The target is an anti-sigma factor antagonist from Amycolatopsis, with this sequence: MNTPFPAVSVPAELTITTTDHEGARVLTPVGDLDAATAHVFAEALTDAVELGRPVVADLSRVEFLGCAGIRALFTAHDRAVSFTVVCDGARSLRRCLDVTGASAMVAVHPTLSRALAAAVAS

The starting binder is a nanobody (VHH), with this sequence: QVQLAESGGGLVQPGGSLRLSCSASGGDDDIFLMGWYRQAPGKQRELVASIFLPGSGRTNYADSVKGRFTISRDNVEKRVYLEMNNLKPEDTAVYYCNALTDYDEYWGQGTQVTVSS

Co-folded model of the target and the binder:
């Protein structure tokens, strides 16, 4: 063992994949969307929104969605020309969106293809 | 810690009006979403109206109250209102104020609205 372990703790990891599909920008966060990580997601959403194209947040790979993640979704909704969210109805995450009222304000679809169809139609 | 205080509930005849108020205190500068939920006996709590506080204050309404209820905010005070017009017996419920910060969700104690002849 030639290298000691780092002395500092590593914050919770969040990785965001950005892709383009049918004229929409799709962001796919992987990991937790909480107070420690939501700023990474919010920055990626801001960049996407500024392009002036439809934005889709695909939450299929999100393990946990806290209030800070919900704020990032509402902020994107308020600023984007078109903003939709992917979350399968069977996931516990979908219940979190329902009980917090996020799904009543932000368009949520069970699949990426349906979210993309809704984004293009608007 | 955010504290929510509701007022304005009461008994009203069908077709009548009420105005609910909710004041936020404590850490309310971090609140980004406020709303009203209601729960009738034997039913699940449901969202009535919400307002996203940053920016112009985008609002959302349950289909059952669109055109009859209006949520608004006081720009000077940390307060939201629910104007309820053309009230129906189906609107009878306990109404709860709700607020979200980055870290937590907060609820008021509830205020009873009863619409009866």

The site is mostly helical. One stretch of the target supplies C67, A68, I70, R71, F74, T75, H77 and D78, another runs from V99 to M105, and a loop adds A35. Much of this surface is nonpolar, with charges at R71 and D78. Residues are numbered sequentially along each chain, not by an antibody scheme, and every mutation is in the binder. All structures and outcomes here come from computer prediction, with no experiment behind them.

Q: What happens with L to I at position 33 and S to D at position 50?

A: In the starting design, which is the first baseline, L33 in CDR1 rests against target F74, and S50 in CDR2 grazes target M105. The mutant is expected to be a much weaker binder, so neither mutation is kept. It has no reliable predicted pose. A charge beside nonpolar target M105 may be costly, but the branched isoleucine could also be responsible.

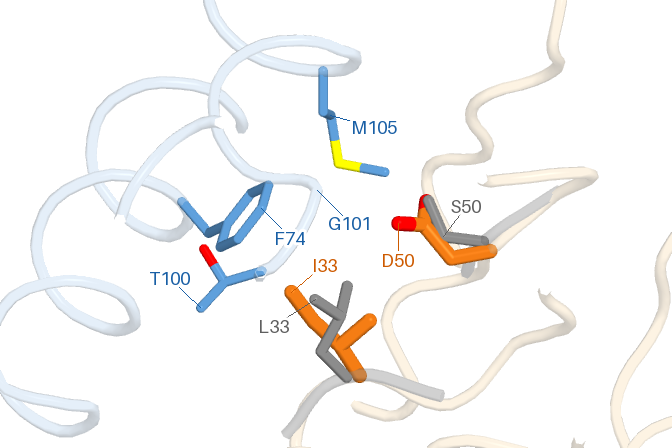
L to I at position 33 and S to D at position 50 are laid onto the baseline pose near target F74, T100, G101 and M105, with old side chains gray, new ones orange and target residues blue. In every panel, a dashed line is a polar contact in that particular model; a bond that most other predictions lack is treated as absent in the text.

Q: What about L to Y at position 33 with D to S at position 102?

A: Binder L33 touches target F74. D102 in CDR3 lies against target A68, shares a backbone hydrogen bond with it, and forms a salt bridge with target R71. A much weaker binder is expected, and the baseline stands. Tyrosine still meets target F74, and serine keeps the A68 contacts but offers R71 only a hydrogen bond. Losing the charge pair may matter, even though binder D30 now pairs with target R71, and so may the bulk of tyrosine.

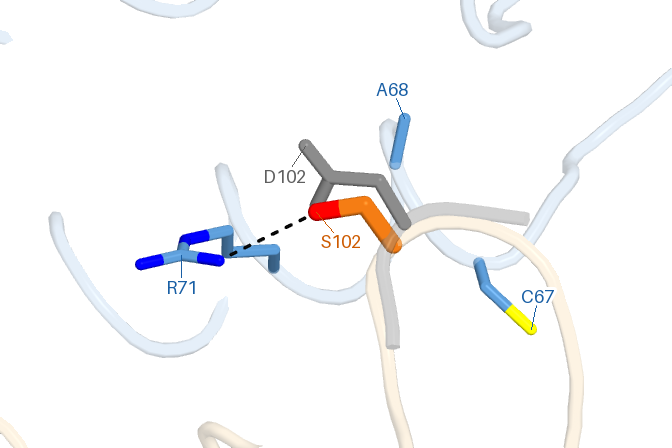
D to S at position 102 is shown with target C67, A68 and R71.

Q: How does S to G at position 56 fare alongside L to M at position 100?

A: Binder S56 in CDR2 has no lasting contact with the target, while L100 in CDR3 touches target C67. This mutant is expected to be a stronger binder and becomes the baseline. G56 makes no steady contact either, but M100 reaches target I70 and T100 as well as C67. The long, flexible methionine probably fits this largely nonpolar patch better, although a contribution from the glycine cannot be excluded.

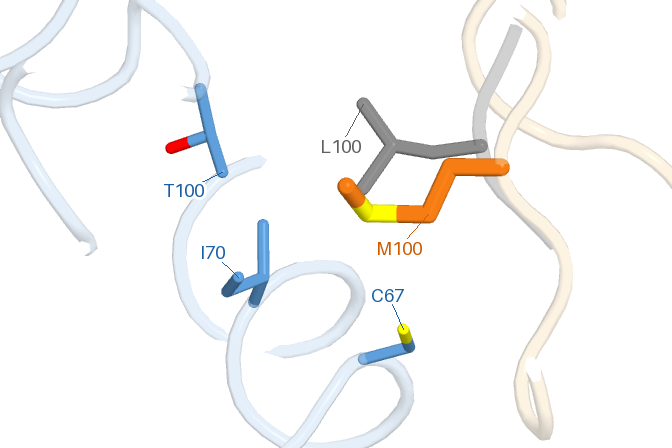
L to M at position 100 is shown with target C67, I70 and T100.

Q: What follows from D to S at position 30 and T to I at position 101?

A: Binder D30 in CDR1 has no steady partner on the target, and T101 in CDR3 only brushes target C67. The pair is expected to give a far weaker binder and is dropped. No dependable pose emerges, and the old contacts do not explain so large a loss. An effect on loop shape is possible.

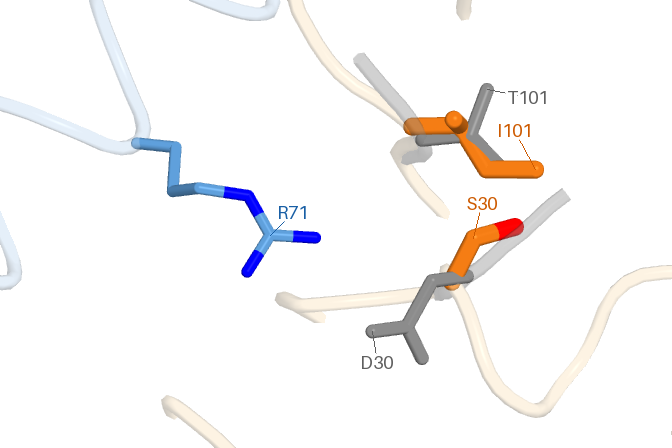
D to S at position 30 and T to I at position 101 are laid onto the baseline pose near target R71.

Q: What is the effect of G to N at position 55 with M to I at position 100?

A: Binder G55 in CDR2 is just within reach of target D78, and M100 lies against target C67, I70 and T100. The expectation is a much weaker binder, leaving the baseline unchanged. N55 gains a hydrogen bond to target D78, while I100 loses target I70. The shorter, branched isoleucine may fill the patch poorly, or the loop may need glycine's flexibility.

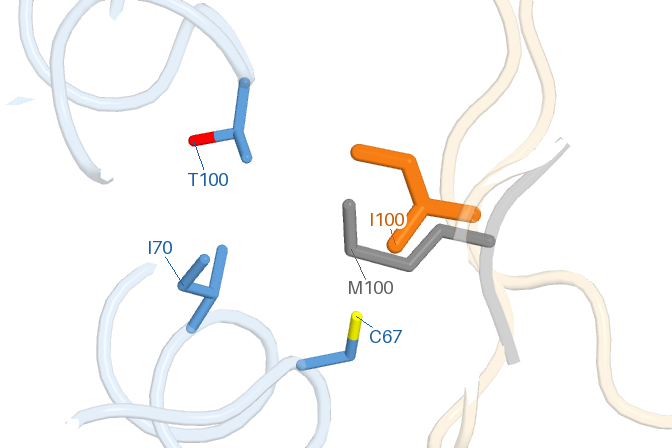
M to I at position 100 is shown with target C67, I70 and T100.

Q: And F to I at position 52 with Y to D at position 103?

A: Binder F52 in CDR2 covers target F74, T75 and D78, and Y103 in CDR3 leans on target A35. This mutant is expected to be a far weaker binder and is set aside. It cannot be placed on the target with confidence. Removing both aromatic rings plausibly costs packing surface, but their shares cannot be separated.

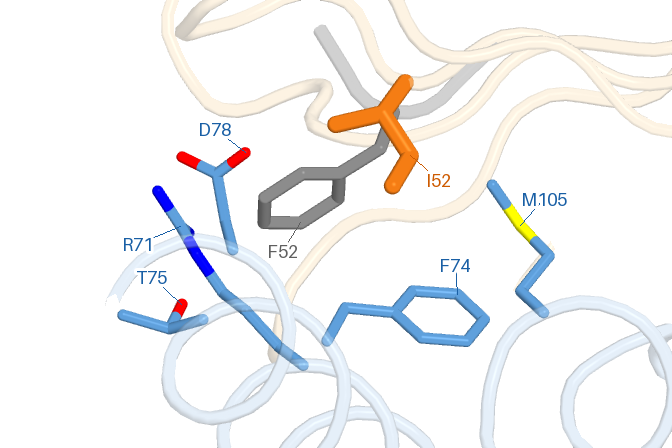
F to I at position 52 is shown with target R71, F74, T75, D78 and M105.

Q: What does E to M at position 105 do on its own?

A: Binder E105 in CDR3 makes only glancing contact with target C67. A stronger binder is expected, and the mutation joins the baseline. The binder's new M105 settles against target T100. The gain could come from that packing or from removing a negative charge beside a largely nonpolar surface.

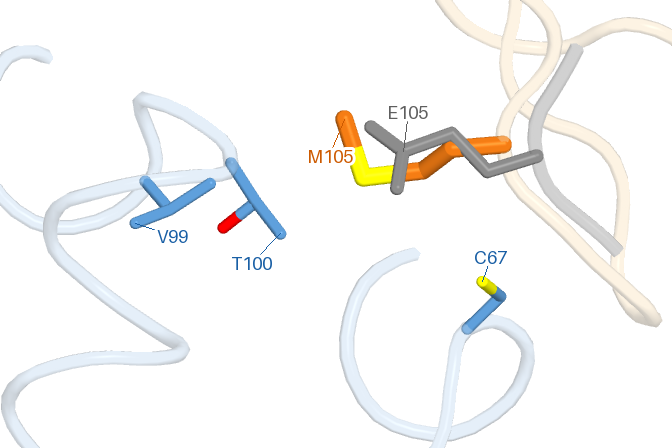
E to M at position 105 is shown with target C67, V99 and T100.

Q: How does M to Q at position 105 compare?

A: Binder M105 rests on target T100. The mutant is expected to be about as strong a binder as the baseline, which keeps its methionine. Q105 only skims target C67 and T100. Since a neutral side chain does as well with little packing, the earlier gain probably owes more to losing glutamate's charge.

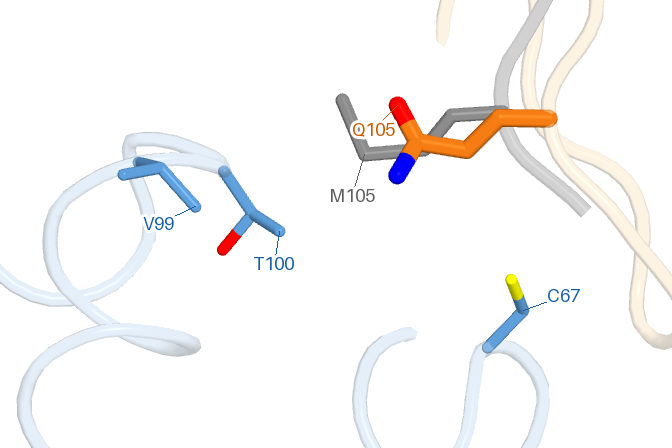
M to Q at position 105 is shown with target C67, V99 and T100.

Q: What comes of F to V at position 32?

A: Binder F32 in CDR1 spans target C67, I70 and R71. With valine, the design is expected to be a much weaker binder, so phenylalanine stays. V32 retains only target R71. Elsewhere, binder F52 loses target D78 and binder Y37 gains packing against target V99. This lone mutation shows that position 32 matters, probably because valine is too short to cover the helix as the ring does.

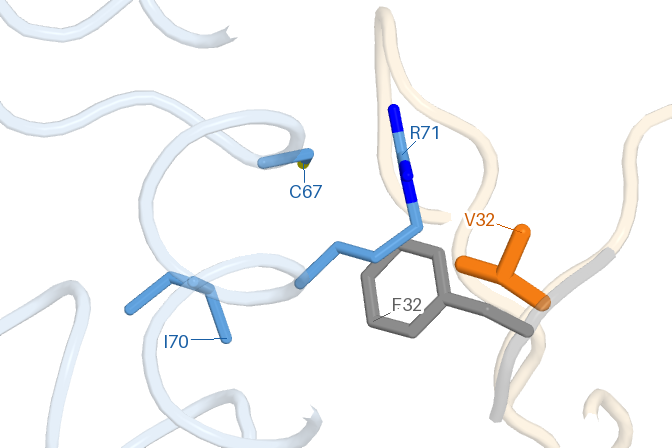
F to V at position 32 is shown with target C67, I70 and R71.

Q: What if L to V at position 33 accompanies M to F at position 100?

A: Binder L33 meets target F74, and M100 meets target C67, I70 and T100. The result is expected to be a far weaker binder and is not kept. V33 still touches target F74, but F100 misses target I70, and binder M105 slips off target T100. A rigid ring may be unable to follow methionine's path, though the valine could share the blame.

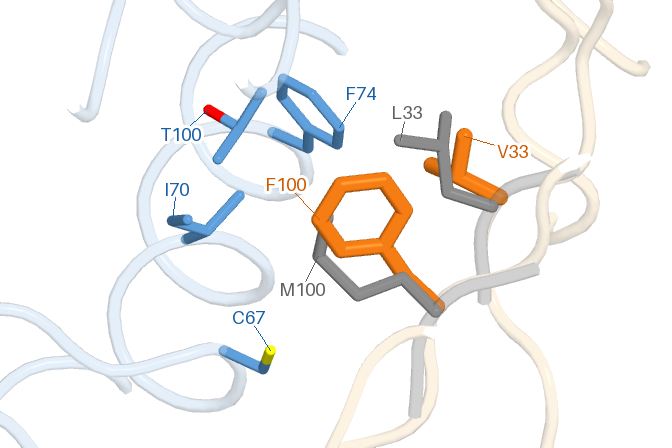
L to V at position 33 and M to F at position 100 are shown with target C67, I70, F74 and T100.

Q: How about M to F at position 100 with D to A at position 102?

A: Binder M100 contacts target C67, I70 and T100, while D102 holds target A68 and R71. A much weaker binder is again expected, and the baseline stays. F100 once more misses target I70, and binder M105 loses target T100. A102 keeps only the backbone hydrogen bond to target A68, which needs no particular side chain. Poorer packing and the missing salt bridge may both contribute.

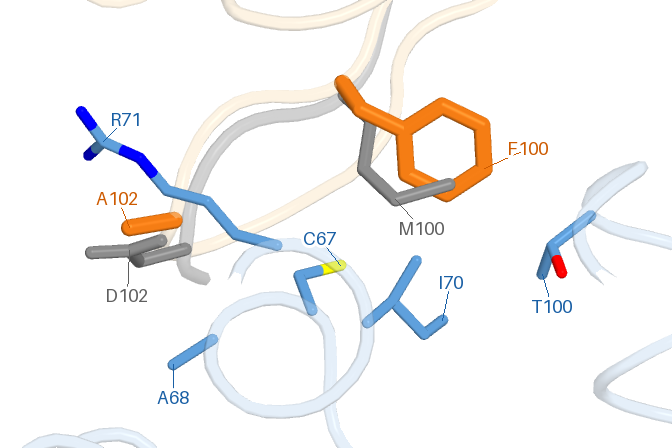
M to F at position 100 and D to A at position 102 are shown with target C67, A68, I70, R71 and T100.

Q: What results from F to L at position 32 and D to Q at position 102?

A: Binder F32 sits on target C67, I70 and R71, and D102 engages target A68 and the same arginine. This mutant is expected to be a far weaker binder and is discarded. Its pose is too uncertain to read contacts from. Removing a ring and a negative charge together plausibly loosens the hold around target R71.

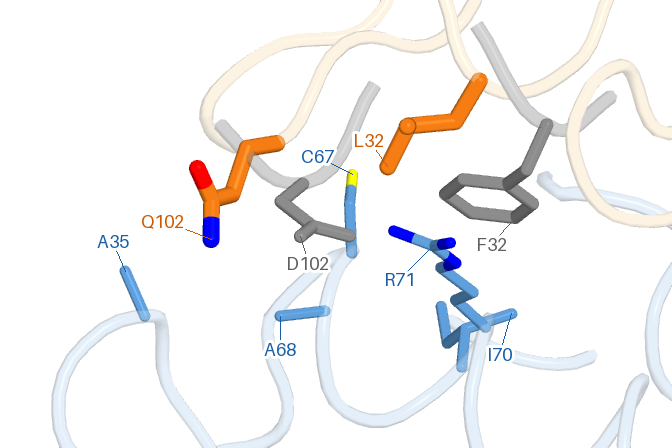
F to L at position 32 and D to Q at position 102 are shown with target A35, C67, A68, I70 and R71.

Q: What happens with R to T at position 58?

A: Binder R58 in CDR2 lies along target H77 and M105, forms a salt bridge with target D78 and hydrogen bonds to its backbone. Neither a clearly stronger nor a clearly weaker binder is expected, and arginine is retained. T58 makes just a hydrogen bond to target D78. The salt bridge appears dispensable, perhaps because its benefit is offset by the cost of immobilizing and desolvating arginine.

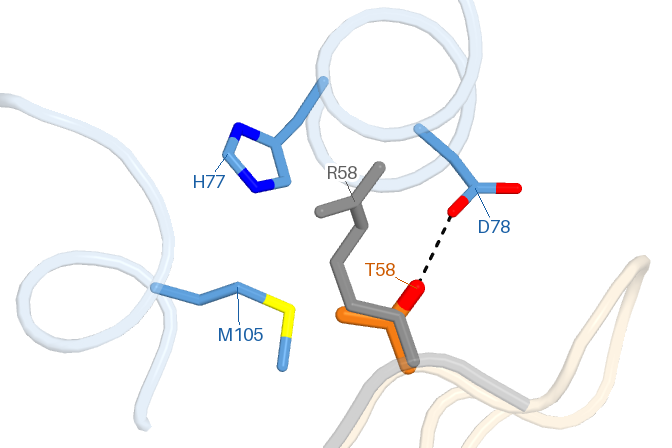
R to T at position 58 is shown with target H77, D78 and M105.

Q: Where do F to G at position 32 and T to D at position 59 lead?

A: Binder F32 presses on target C67, I70 and R71, while T59 in CDR2 lightly touches target M105. The mutant is expected to be a much weaker binder and is left behind. G32 hardly reaches target C67 and R71, and D59 has no steady contact. The binder shifts, with L33 moving from target F74 to T100 and F52 trading target T75 and D78 for R71. Given the valine result, the missing ring is the likelier cause, though D59 may add to it.

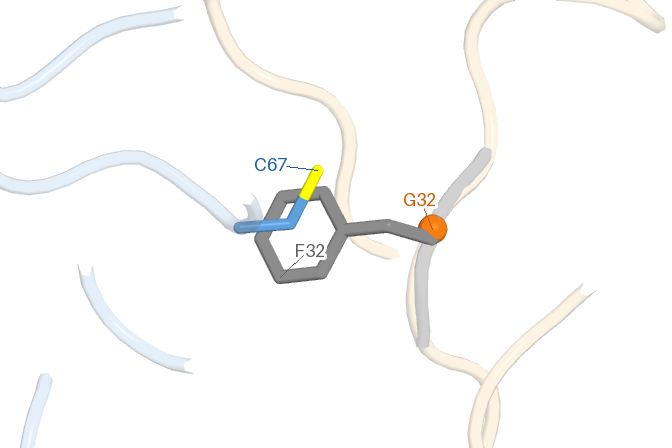
F to G at position 32 is shown near target C67, with the old binder laid onto the new pose.

Q: What about L to N at position 33 with S to G at position 50?

A: Binder L33 rests against target F74, and S50 grazes target M105. This combination is expected to be a stronger binder, and both mutations enter the baseline. N33 still touches target F74, while G50 has no steady contact. Binder L47 in the framework now meets target G101, and R58 adds packing against target D78. Trimming these side chains may let the surfaces settle closer, but neither mutation can be credited alone.

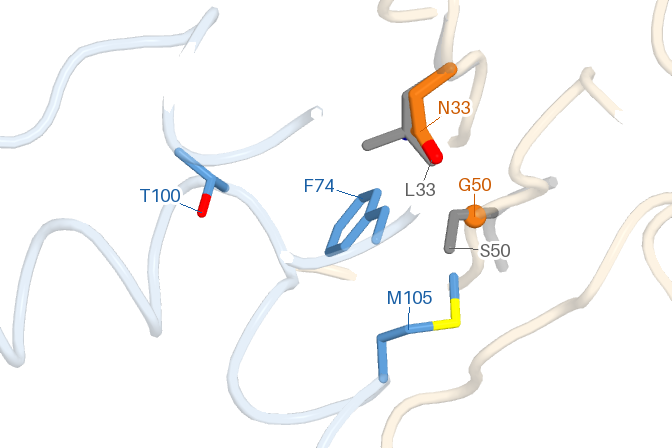
L to N at position 33 and S to G at position 50 are shown with target F74, T100 and M105.

Q: How does F to I at position 52 fare with M to T at position 100?

A: Binder F52 covers target F74, T75 and D78, and M100 covers target C67, I70 and T100. A far weaker binder is expected, so both residues stay. I52 touches target F74 and M105 but loses T75 and D78, and the new threonine reaches only target C67. Binder L47 also loses target G101. The shorter side chains probably give up more than the contacts gained elsewhere can repay.

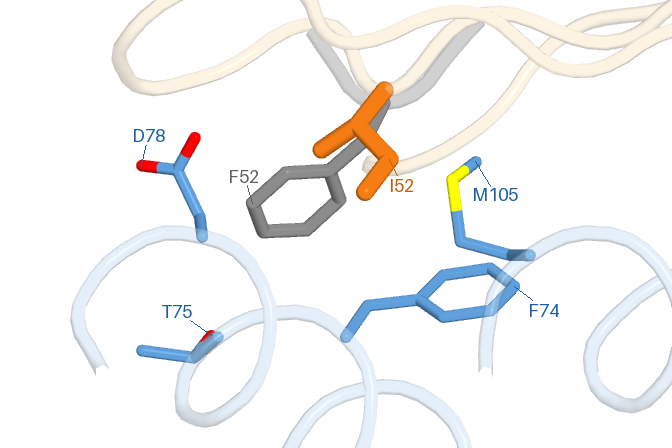
F to I at position 52 is shown with target F74, T75, D78 and M105.

Q: What is the effect of F to M at position 32 and T to V at position 101?

A: In this baseline, binder F32 contacts target C67, I70, R71 and F74, while T101 brushes target C67. The mutant is expected to be a much weaker binder and is not adopted. No trustworthy pose is found. Methionine may be a poor substitute for the flat ring, or threonine's hydroxyl may help to shape CDR3.

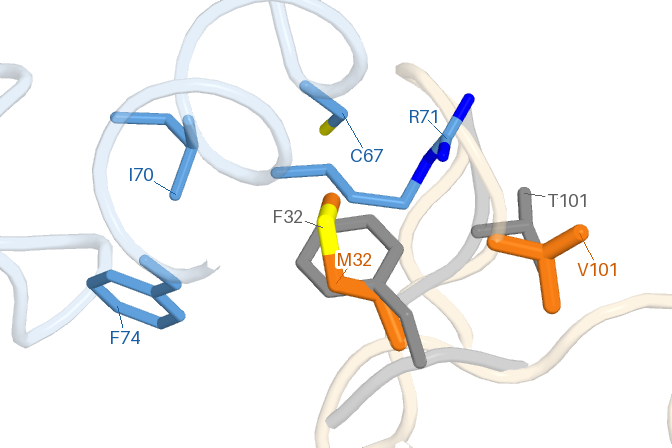
F to M at position 32 and T to V at position 101 are laid onto the baseline pose near target C67, I70, R71 and F74.

Q: Which design comes out best overall?

A: It carries L to N at position 33, S to G at positions 50 and 56, L to M at position 100 and E to M at position 105. It is expected to be a far stronger binder than the starting design, and its interface is predicted with confidence.

Its sequence is: QVQLAESGGGLVQPGGSLRLSCSASGGDDDIFNMGWYRQAPGKQRELVAGIFLPGGGRTNYADSVKGRFTISRDNVEKRVYLEMNNLKPEDTAVYYCNAMTDYDMYWGQGTQVTVSS

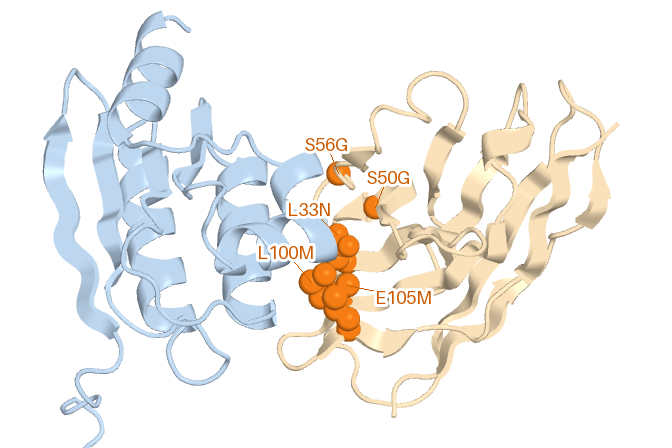
The whole final complex is shown with the target pale blue, the binder pale orange and the side chains that differ from the start as orange spheres.

Q: What does this target want from a binder?

A: The predictions favor broad nonpolar packing around target C67, I70 and F74. The clearest case is the aromatic ring of binder F32. Paired mutations also point to a flexible methionine at position 100 to reach target I70, a ring at position 52 over target F74 and T75, and an aspartate at position 102 facing target R71.

Around that core, the predictions favor an uncharged residue at binder position 105 and the pairing of N33 with G50, while position 58 accepts arginine or threonine beside target D78. Binder Y37 and N60 hydrogen bond to the target backbone at V99 and G101, and binder Y103 touches target A35, though their individual worth is untested.

The predictions argue against shrinking binder F32 and, less directly, against branched or aromatic replacements for M100, aspartate at position 50 and nonpolar replacements for T101.